# Substitutions in a minibinder against a DUF1476 protein

The target is a DUF1476 domain-containing protein from Rhodospirillales, and the binder is a 92-residue helical minibinder. All structures and binding outcomes here are computed predictions rather than measurements.

Target sequence: MTAFDDREKAFEAKYRLDQEQEFKAKIRRDKLLGLWAAERMGISGDAAKTYALSVVNVEFDATDHDAGHKIARDFIASGVAVDEPAIRHQMAVLLEVAREQIVAEMGKS

Starting binder: SEYLREVERKVEEMRRVVRSDLSNNDKLRRLAEIMREIVNIITRELRRQSPELLRRFKRVLSEALEEWSSQDPSLELLVGVAQRLLDFARAQ

The predicted pose of the binder on its target:
């Protein structure tokens, strides 16, 4: 009984994140989003990683900590067309990807 | 200096939050708020000193956060990020 209950709880934990894990997912999403945005701006390699880390820093920006706002400004600066709905869509998609990565890292396979 | 003592007090406040009876949700919310205050204080001071110092600080911050996001969930590790920022600022 205990072993089967533990496995069932572990599967449920993979699909339910607490607020700490949700915040970590948000940070992870910011890096993924930054890599996506870098690709759209033609940035690759180490420069893309550096850009993605700059998106992570937005979470602790005292003025505007919205990653989508930063990306929109950077697209304008780079001459990339700004499509706010597309940016918001990517933020949602990549948040789910980040959640899945965190669930996988909880070591339940 | 005076700004470093303020940051030190805020890092100590983070430690008190971790050890408190608050829920994990409330702890995380308060830790994120304090971290923003710390980042703001250091950013203002380093921007005044040198654009290069500010860039180096931002790099340290982003690398620490990325590492934290890739590790086990731990509020103590987030306090560790704040301590790393203070240590960087002290070294300047």

The binder's helix 2 lies along target Gln19, Glu20, Phe23, Phe60 and the loop bearing Ala62 and His65. Helix 3 spans two helical stretches of the target, Phe23 to Lys31 and Thr50 to Phe60. The following loop meets target Lys24 and Glu20, and the start of helix 4 also rests on Glu20.

Each mutant is made from the best design so far and compared with it.

## L65Y

Binder Leu65, in helix 3, rests against target Val56 and Phe60. Incorporating L65Y is predicted to reduce affinity sharply. The mutant has no reliable pose, but tyrosine may be too bulky and polar for this hydrophobic patch.

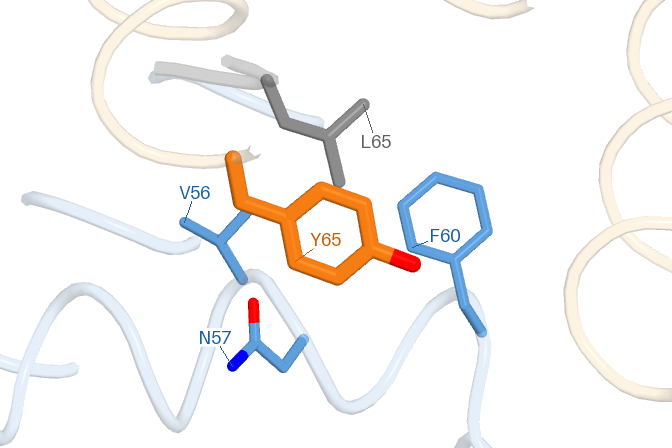
L65Y beside target Val56, Asn57 and Phe60, with the old side chain gray, the new one orange and target residues blue. Throughout, dashed lines are the polar contacts of just the one model drawn; the text goes by what most predictions agree on, which may be fewer bonds.

## R36A

Binder Arg36, in helix 2, hydrogen-bonds to the backbone of target Glu59 and lies against Phe60 and His65. The computed affinity with R36A trails that of the starting design. Its placement is uncertain, though alanine presumably lacks the reach and hydrogen-bond donors to replace arginine.

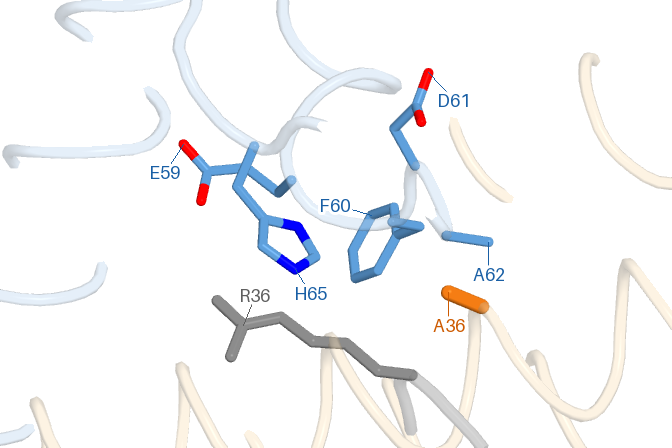
R36A with target Glu59, Phe60 and His65.

## L75F

Binder Leu75, in helix 4, touches target Glu20. With L75F, the target is expected to find the binder a looser partner. No dependable pose emerges, so contacts cannot explain the loss.

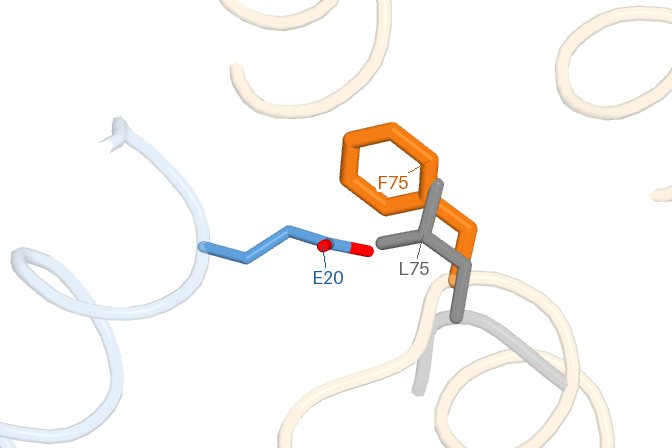
L75F next to target Glu20.

## L65D

This substitution returns to binder Leu65 and its contact with target Val56 and Phe60. Incorporating L65D greatly reduces predicted affinity. The pose is unresolved, but burying a charge is probably costly. Together with tyrosine, aspartate suggests a need for a medium-sized nonpolar residue.

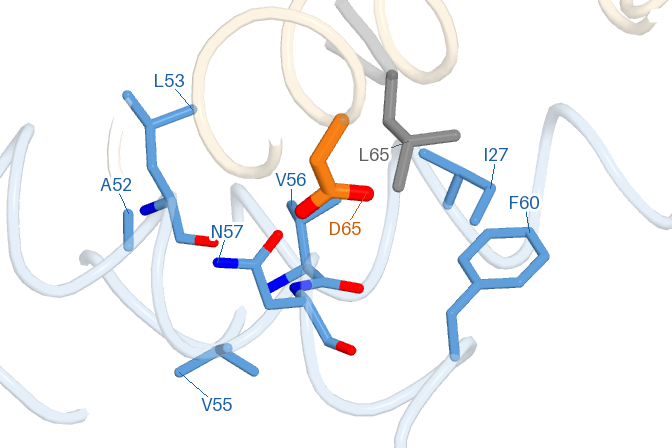
L65D laid onto the earlier design's pose, near target Ile27, Val56 and Phe60.

## E66R

Binder Glu66, in helix 3, forms a salt bridge with target Lys31 and touches Leu53. The modelled affinity with E66R falls below that of the starting design. The mutant cannot be placed with confidence; repulsion between arginine and target Lys31 is one plausible cause.

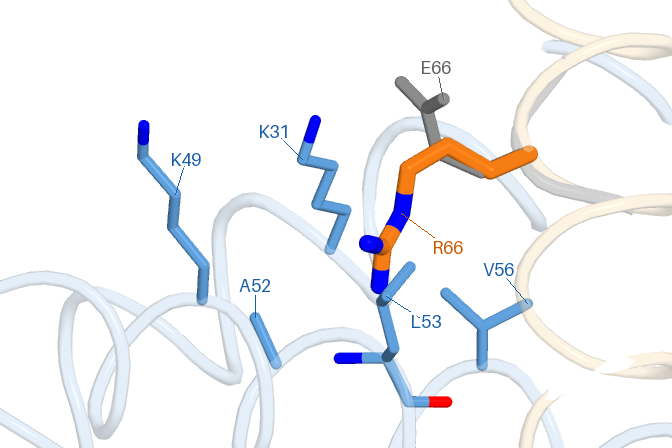
E66R laid onto the earlier design's pose, near target Lys31, Lys49 and Leu53.

## L61P

Binder Leu61 sits against target Asn57. If L61P is introduced, the binder is predicted to become a looser partner. There is no trustworthy pose to inspect, but proline lacks a backbone amide hydrogen and likely disturbs helix 3.

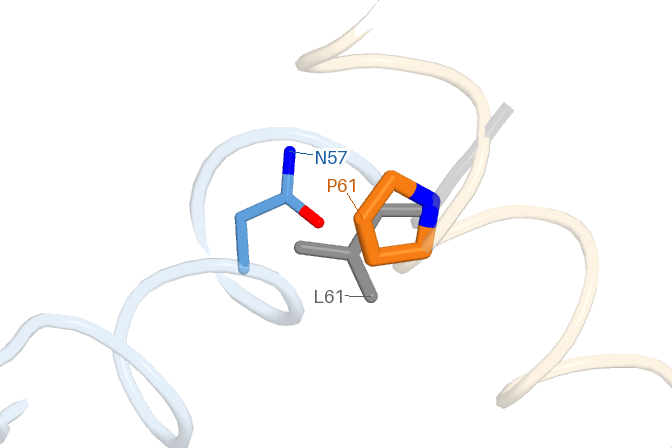
L61P laid onto the earlier design's pose, beside target Asn57.

## L78F

Binder Leu78, in helix 4, makes no consistent contact with the target. Incorporating L78F is predicted to boost affinity. The ring reaches target Phe23 and Phe60, and this aromatic packing apparently outweighs the loss of a backbone hydrogen bond between binder Asp72 and target Lys24. L78F is carried forward.

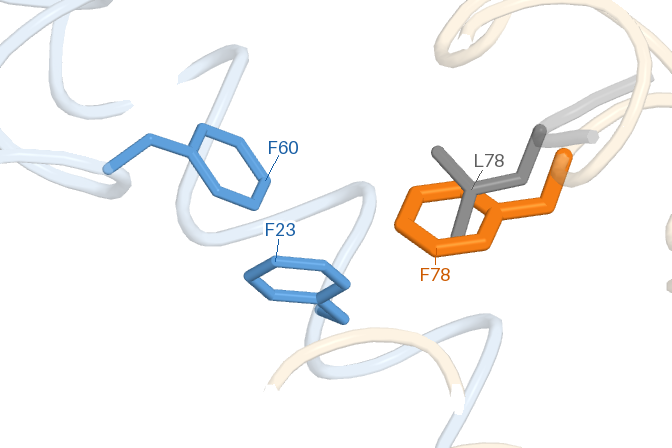
L78F with target Phe23 and Phe60.

## D72N

Binder Asp72, in the loop after helix 3, now only grazes target Lys24. The predicted affinity with D72N trails that of the best design so far. Asn72 makes a backbone hydrogen bond to that lysine, but losing a negative charge near it may cost more than the bond returns.

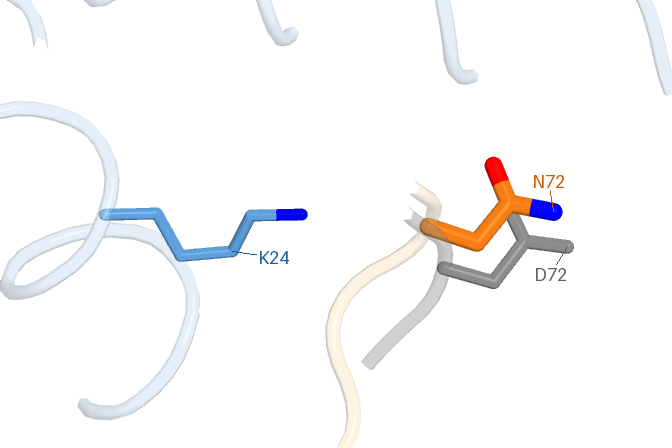
D72N beside target Lys24.

## A32R

Binder Ala32, in helix 2, just brushes target Phe60. With A32R, the target is expected to find the binder a much tighter partner. Arg32 lies against target Phe23, while binder Arg59 and Ser62 gain contacts with target Leu53 and Val56, respectively. The new charge is close to the target's positive Lys26, so packing is the likelier benefit. A32R is kept alongside L78F.

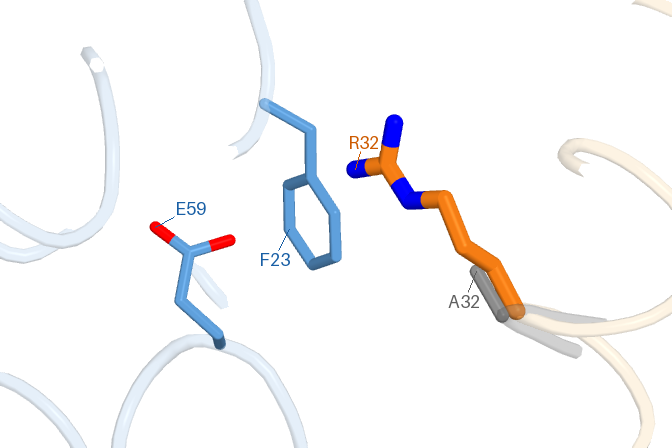
A32R with target Phe23 and Glu59.

## W68Q

Binder Trp68, late in helix 3, covers target Glu20, Phe23 and Lys24, with a backbone hydrogen bond to the lysine. Incorporating W68Q cuts computed affinity steeply. Glutamine only skims Phe23, and binder Arg59 and Ser62 also lose contacts. A broad ring probably helps seat the whole helix.

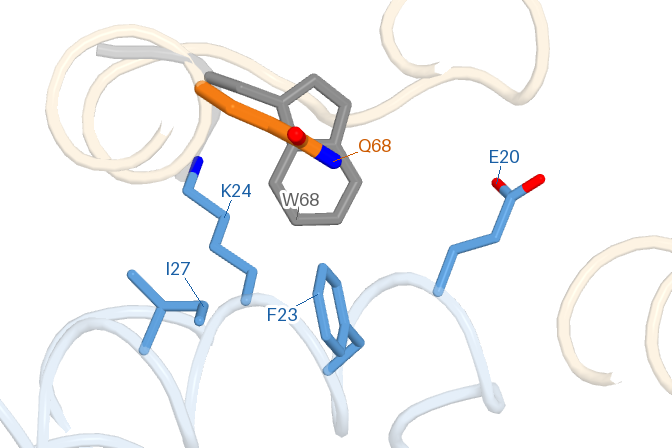
W68Q among target Glu20, Phe23, Lys24 and Ile27.

## E66V

Binder Glu66 still pairs with target Lys31 and touches Leu53. The predicted affinity conferred by E66V exceeds that of the best design so far. Valine nestles against target Lys31 and Val56, binder Leu65 reaches target Ile27, and binder Asp72 regains its bond to target Lys24, although binder Ser62 and Pro73 each give up a contact. Nonpolar packing seems to more than replace the salt bridge, without the repulsion arginine would bring. E66V joins A32R/L78F.

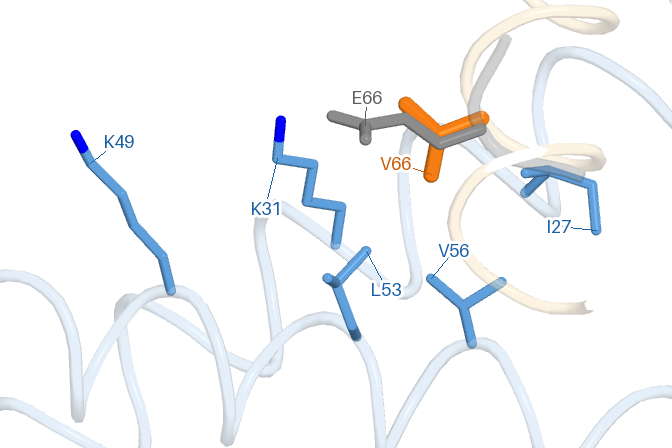
E66V with target Lys31, Leu53 and Val56.

## S69D

Binder Ser69, in helix 3, touches target Lys24 and Ile27 and makes a backbone hydrogen bond to Arg28. If S69D is engineered in, the modelled binder becomes a far looser partner. Aspartate gains a salt bridge with target Arg28, but the Ile27 contact disappears, and binder Arg59, Val66 and Asp72 lose interactions. The larger, charged side chain may shift the helix.

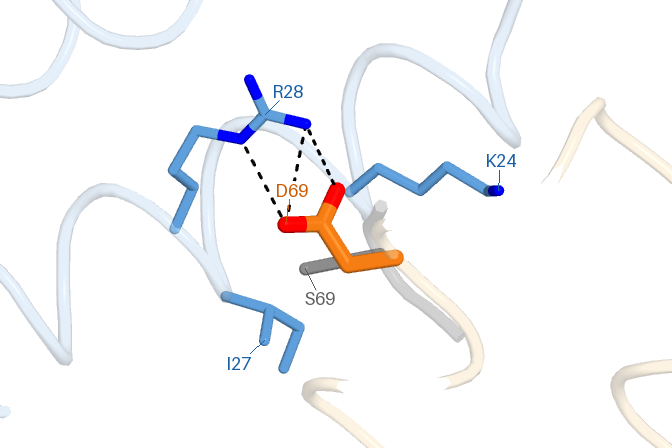
S69D with target Lys24, Ile27 and Arg28.

## S62W

Binder Ser62, in helix 3, faces target Leu53 and Val56. Incorporating S62W is expected to reduce affinity severely. Tryptophan touches the same residues, but packing is lost between binder Lys58 and target Asn57, and between binder Val66 and target Val56. Its bulk may wedge the helices apart.

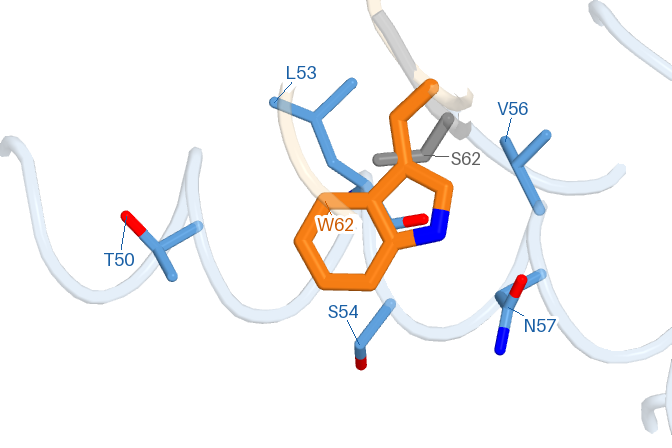
S62W near target Leu53, Val56 and Asn57.

## P73A

Binder Pro73, in the loop, leans on target Gln21. The computed affinity with P73A roughly equals that of the best design so far. Ala73 makes a backbone hydrogen bond to target Lys24 as binder Trp68 and Asp72 lose theirs, and binder Arg32 pairs with target Glu59. Gains and losses appear to cancel, and proline stays.

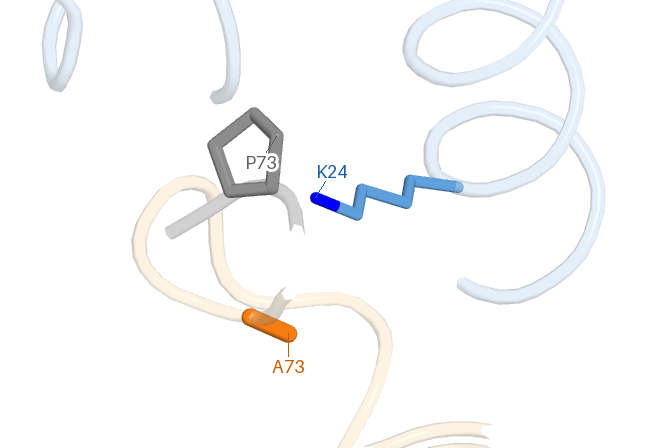
P73A beside target Lys24, with the old binder laid onto the new pose.

## N40F

Binder Asn40, in helix 2, now has only glancing contact with target Ala62. With N40F, the target is predicted to find the binder an essentially unchanged partner. The ring finds no lasting contact, suggesting a peripheral position, and is not kept.

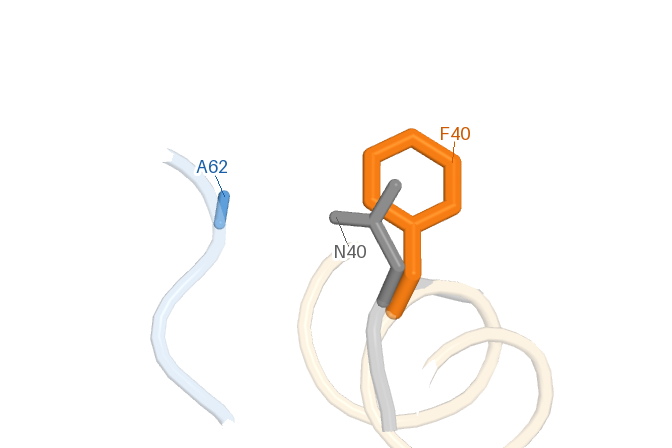
N40F near target Ala62.

## W68Y

Binder Trp68 still lies across target Glu20, Phe23 and Lys24. Incorporating W68Y leaves predicted affinity about the same. Tyrosine keeps those neighbors, reaches target Ile27 and hydrogen-bonds to Glu20, though backbone bonds to Lys24 are lost. The contrast with glutamine suggests that an aromatic face is what matters. Tryptophan is retained.

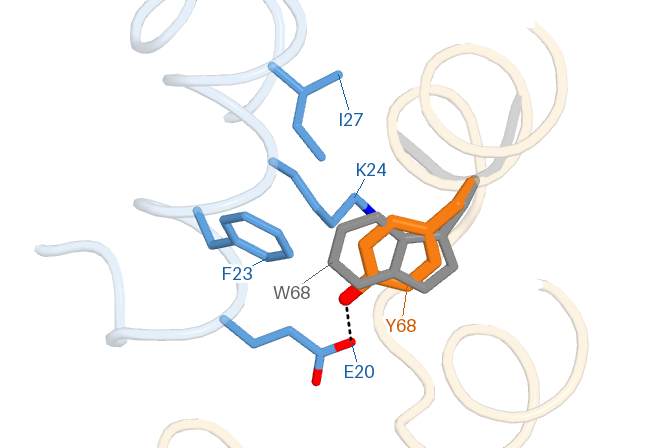
W68Y among target Glu20, Phe23, Lys24 and Ile27.

## R32V

Binder Arg32 rests on target Phe23, close to Lys26. The modelled affinity with R32V about matches that of the best design so far. Valine also contacts Phe23, although binder Phe78 no longer does. This supports the inference that arginine's advantage over alanine comes from packing rather than charge. Arginine stays.

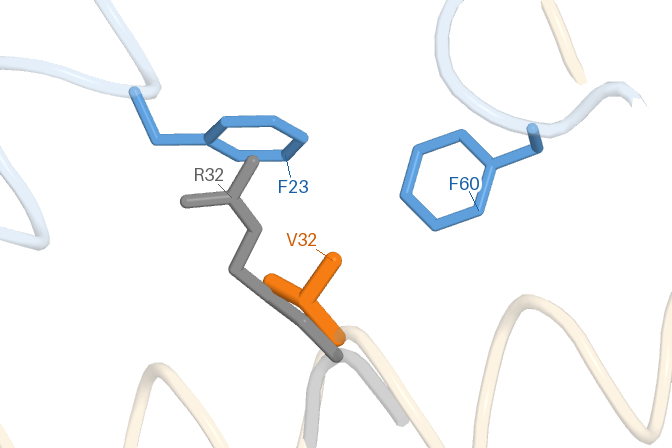
R32V with target Phe23 and Phe60.

## The final design

The best design overall is A32R/E66V/L78F, which has a confidently modelled interface and is predicted to bind far better than the start.

Final sequence: SEYLREVERKVEEMRRVVRSDLSNNDKLRRLREIMREIVNIITRELRRQSPELLRRFKRVLSEALVEWSSQDPSLELFVGVAQRLLDFARAQ

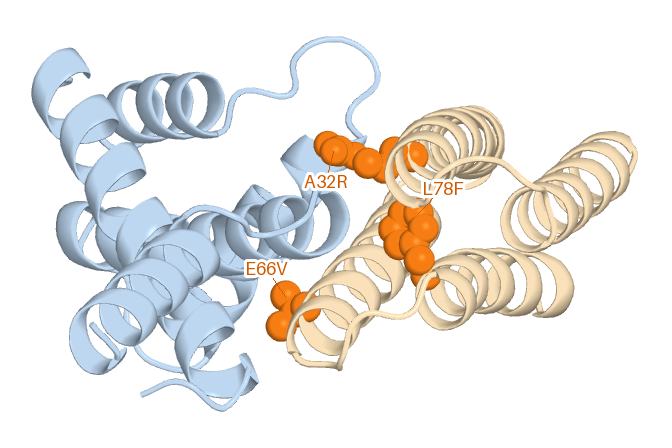
The final complex, with the target pale blue, the binder pale orange and the A32R/E66V/L78F side chains as orange spheres.

## What this target wants from a binder

The predictions favor nonpolar coverage of target Phe23, Ile27, Val56 and Phe60. On the binder, that means leucine at 65, tryptophan or tyrosine at 68, phenylalanine at 78, and a side chain at 32 that reaches target Phe23, as arginine and valine do. At 66, valine is preferred to glutamate, and glutamate to arginine.

Around this core, they favor keeping binder Arg36 for its hydrogen bonding, Asp72 near target Lys24, and small serines at 62 and 69. Binder positions 40 and 73 tolerate the substitutions tried.

They disfavor tyrosine or aspartate at binder position 65, loss of the ring at 68, tryptophan at 62, aspartate at 69, phenylalanine at 75 and proline at 61. A new salt bridge or hydrogen bond does not by itself raise predicted affinity, so weigh it against what the rest of the interface gives up.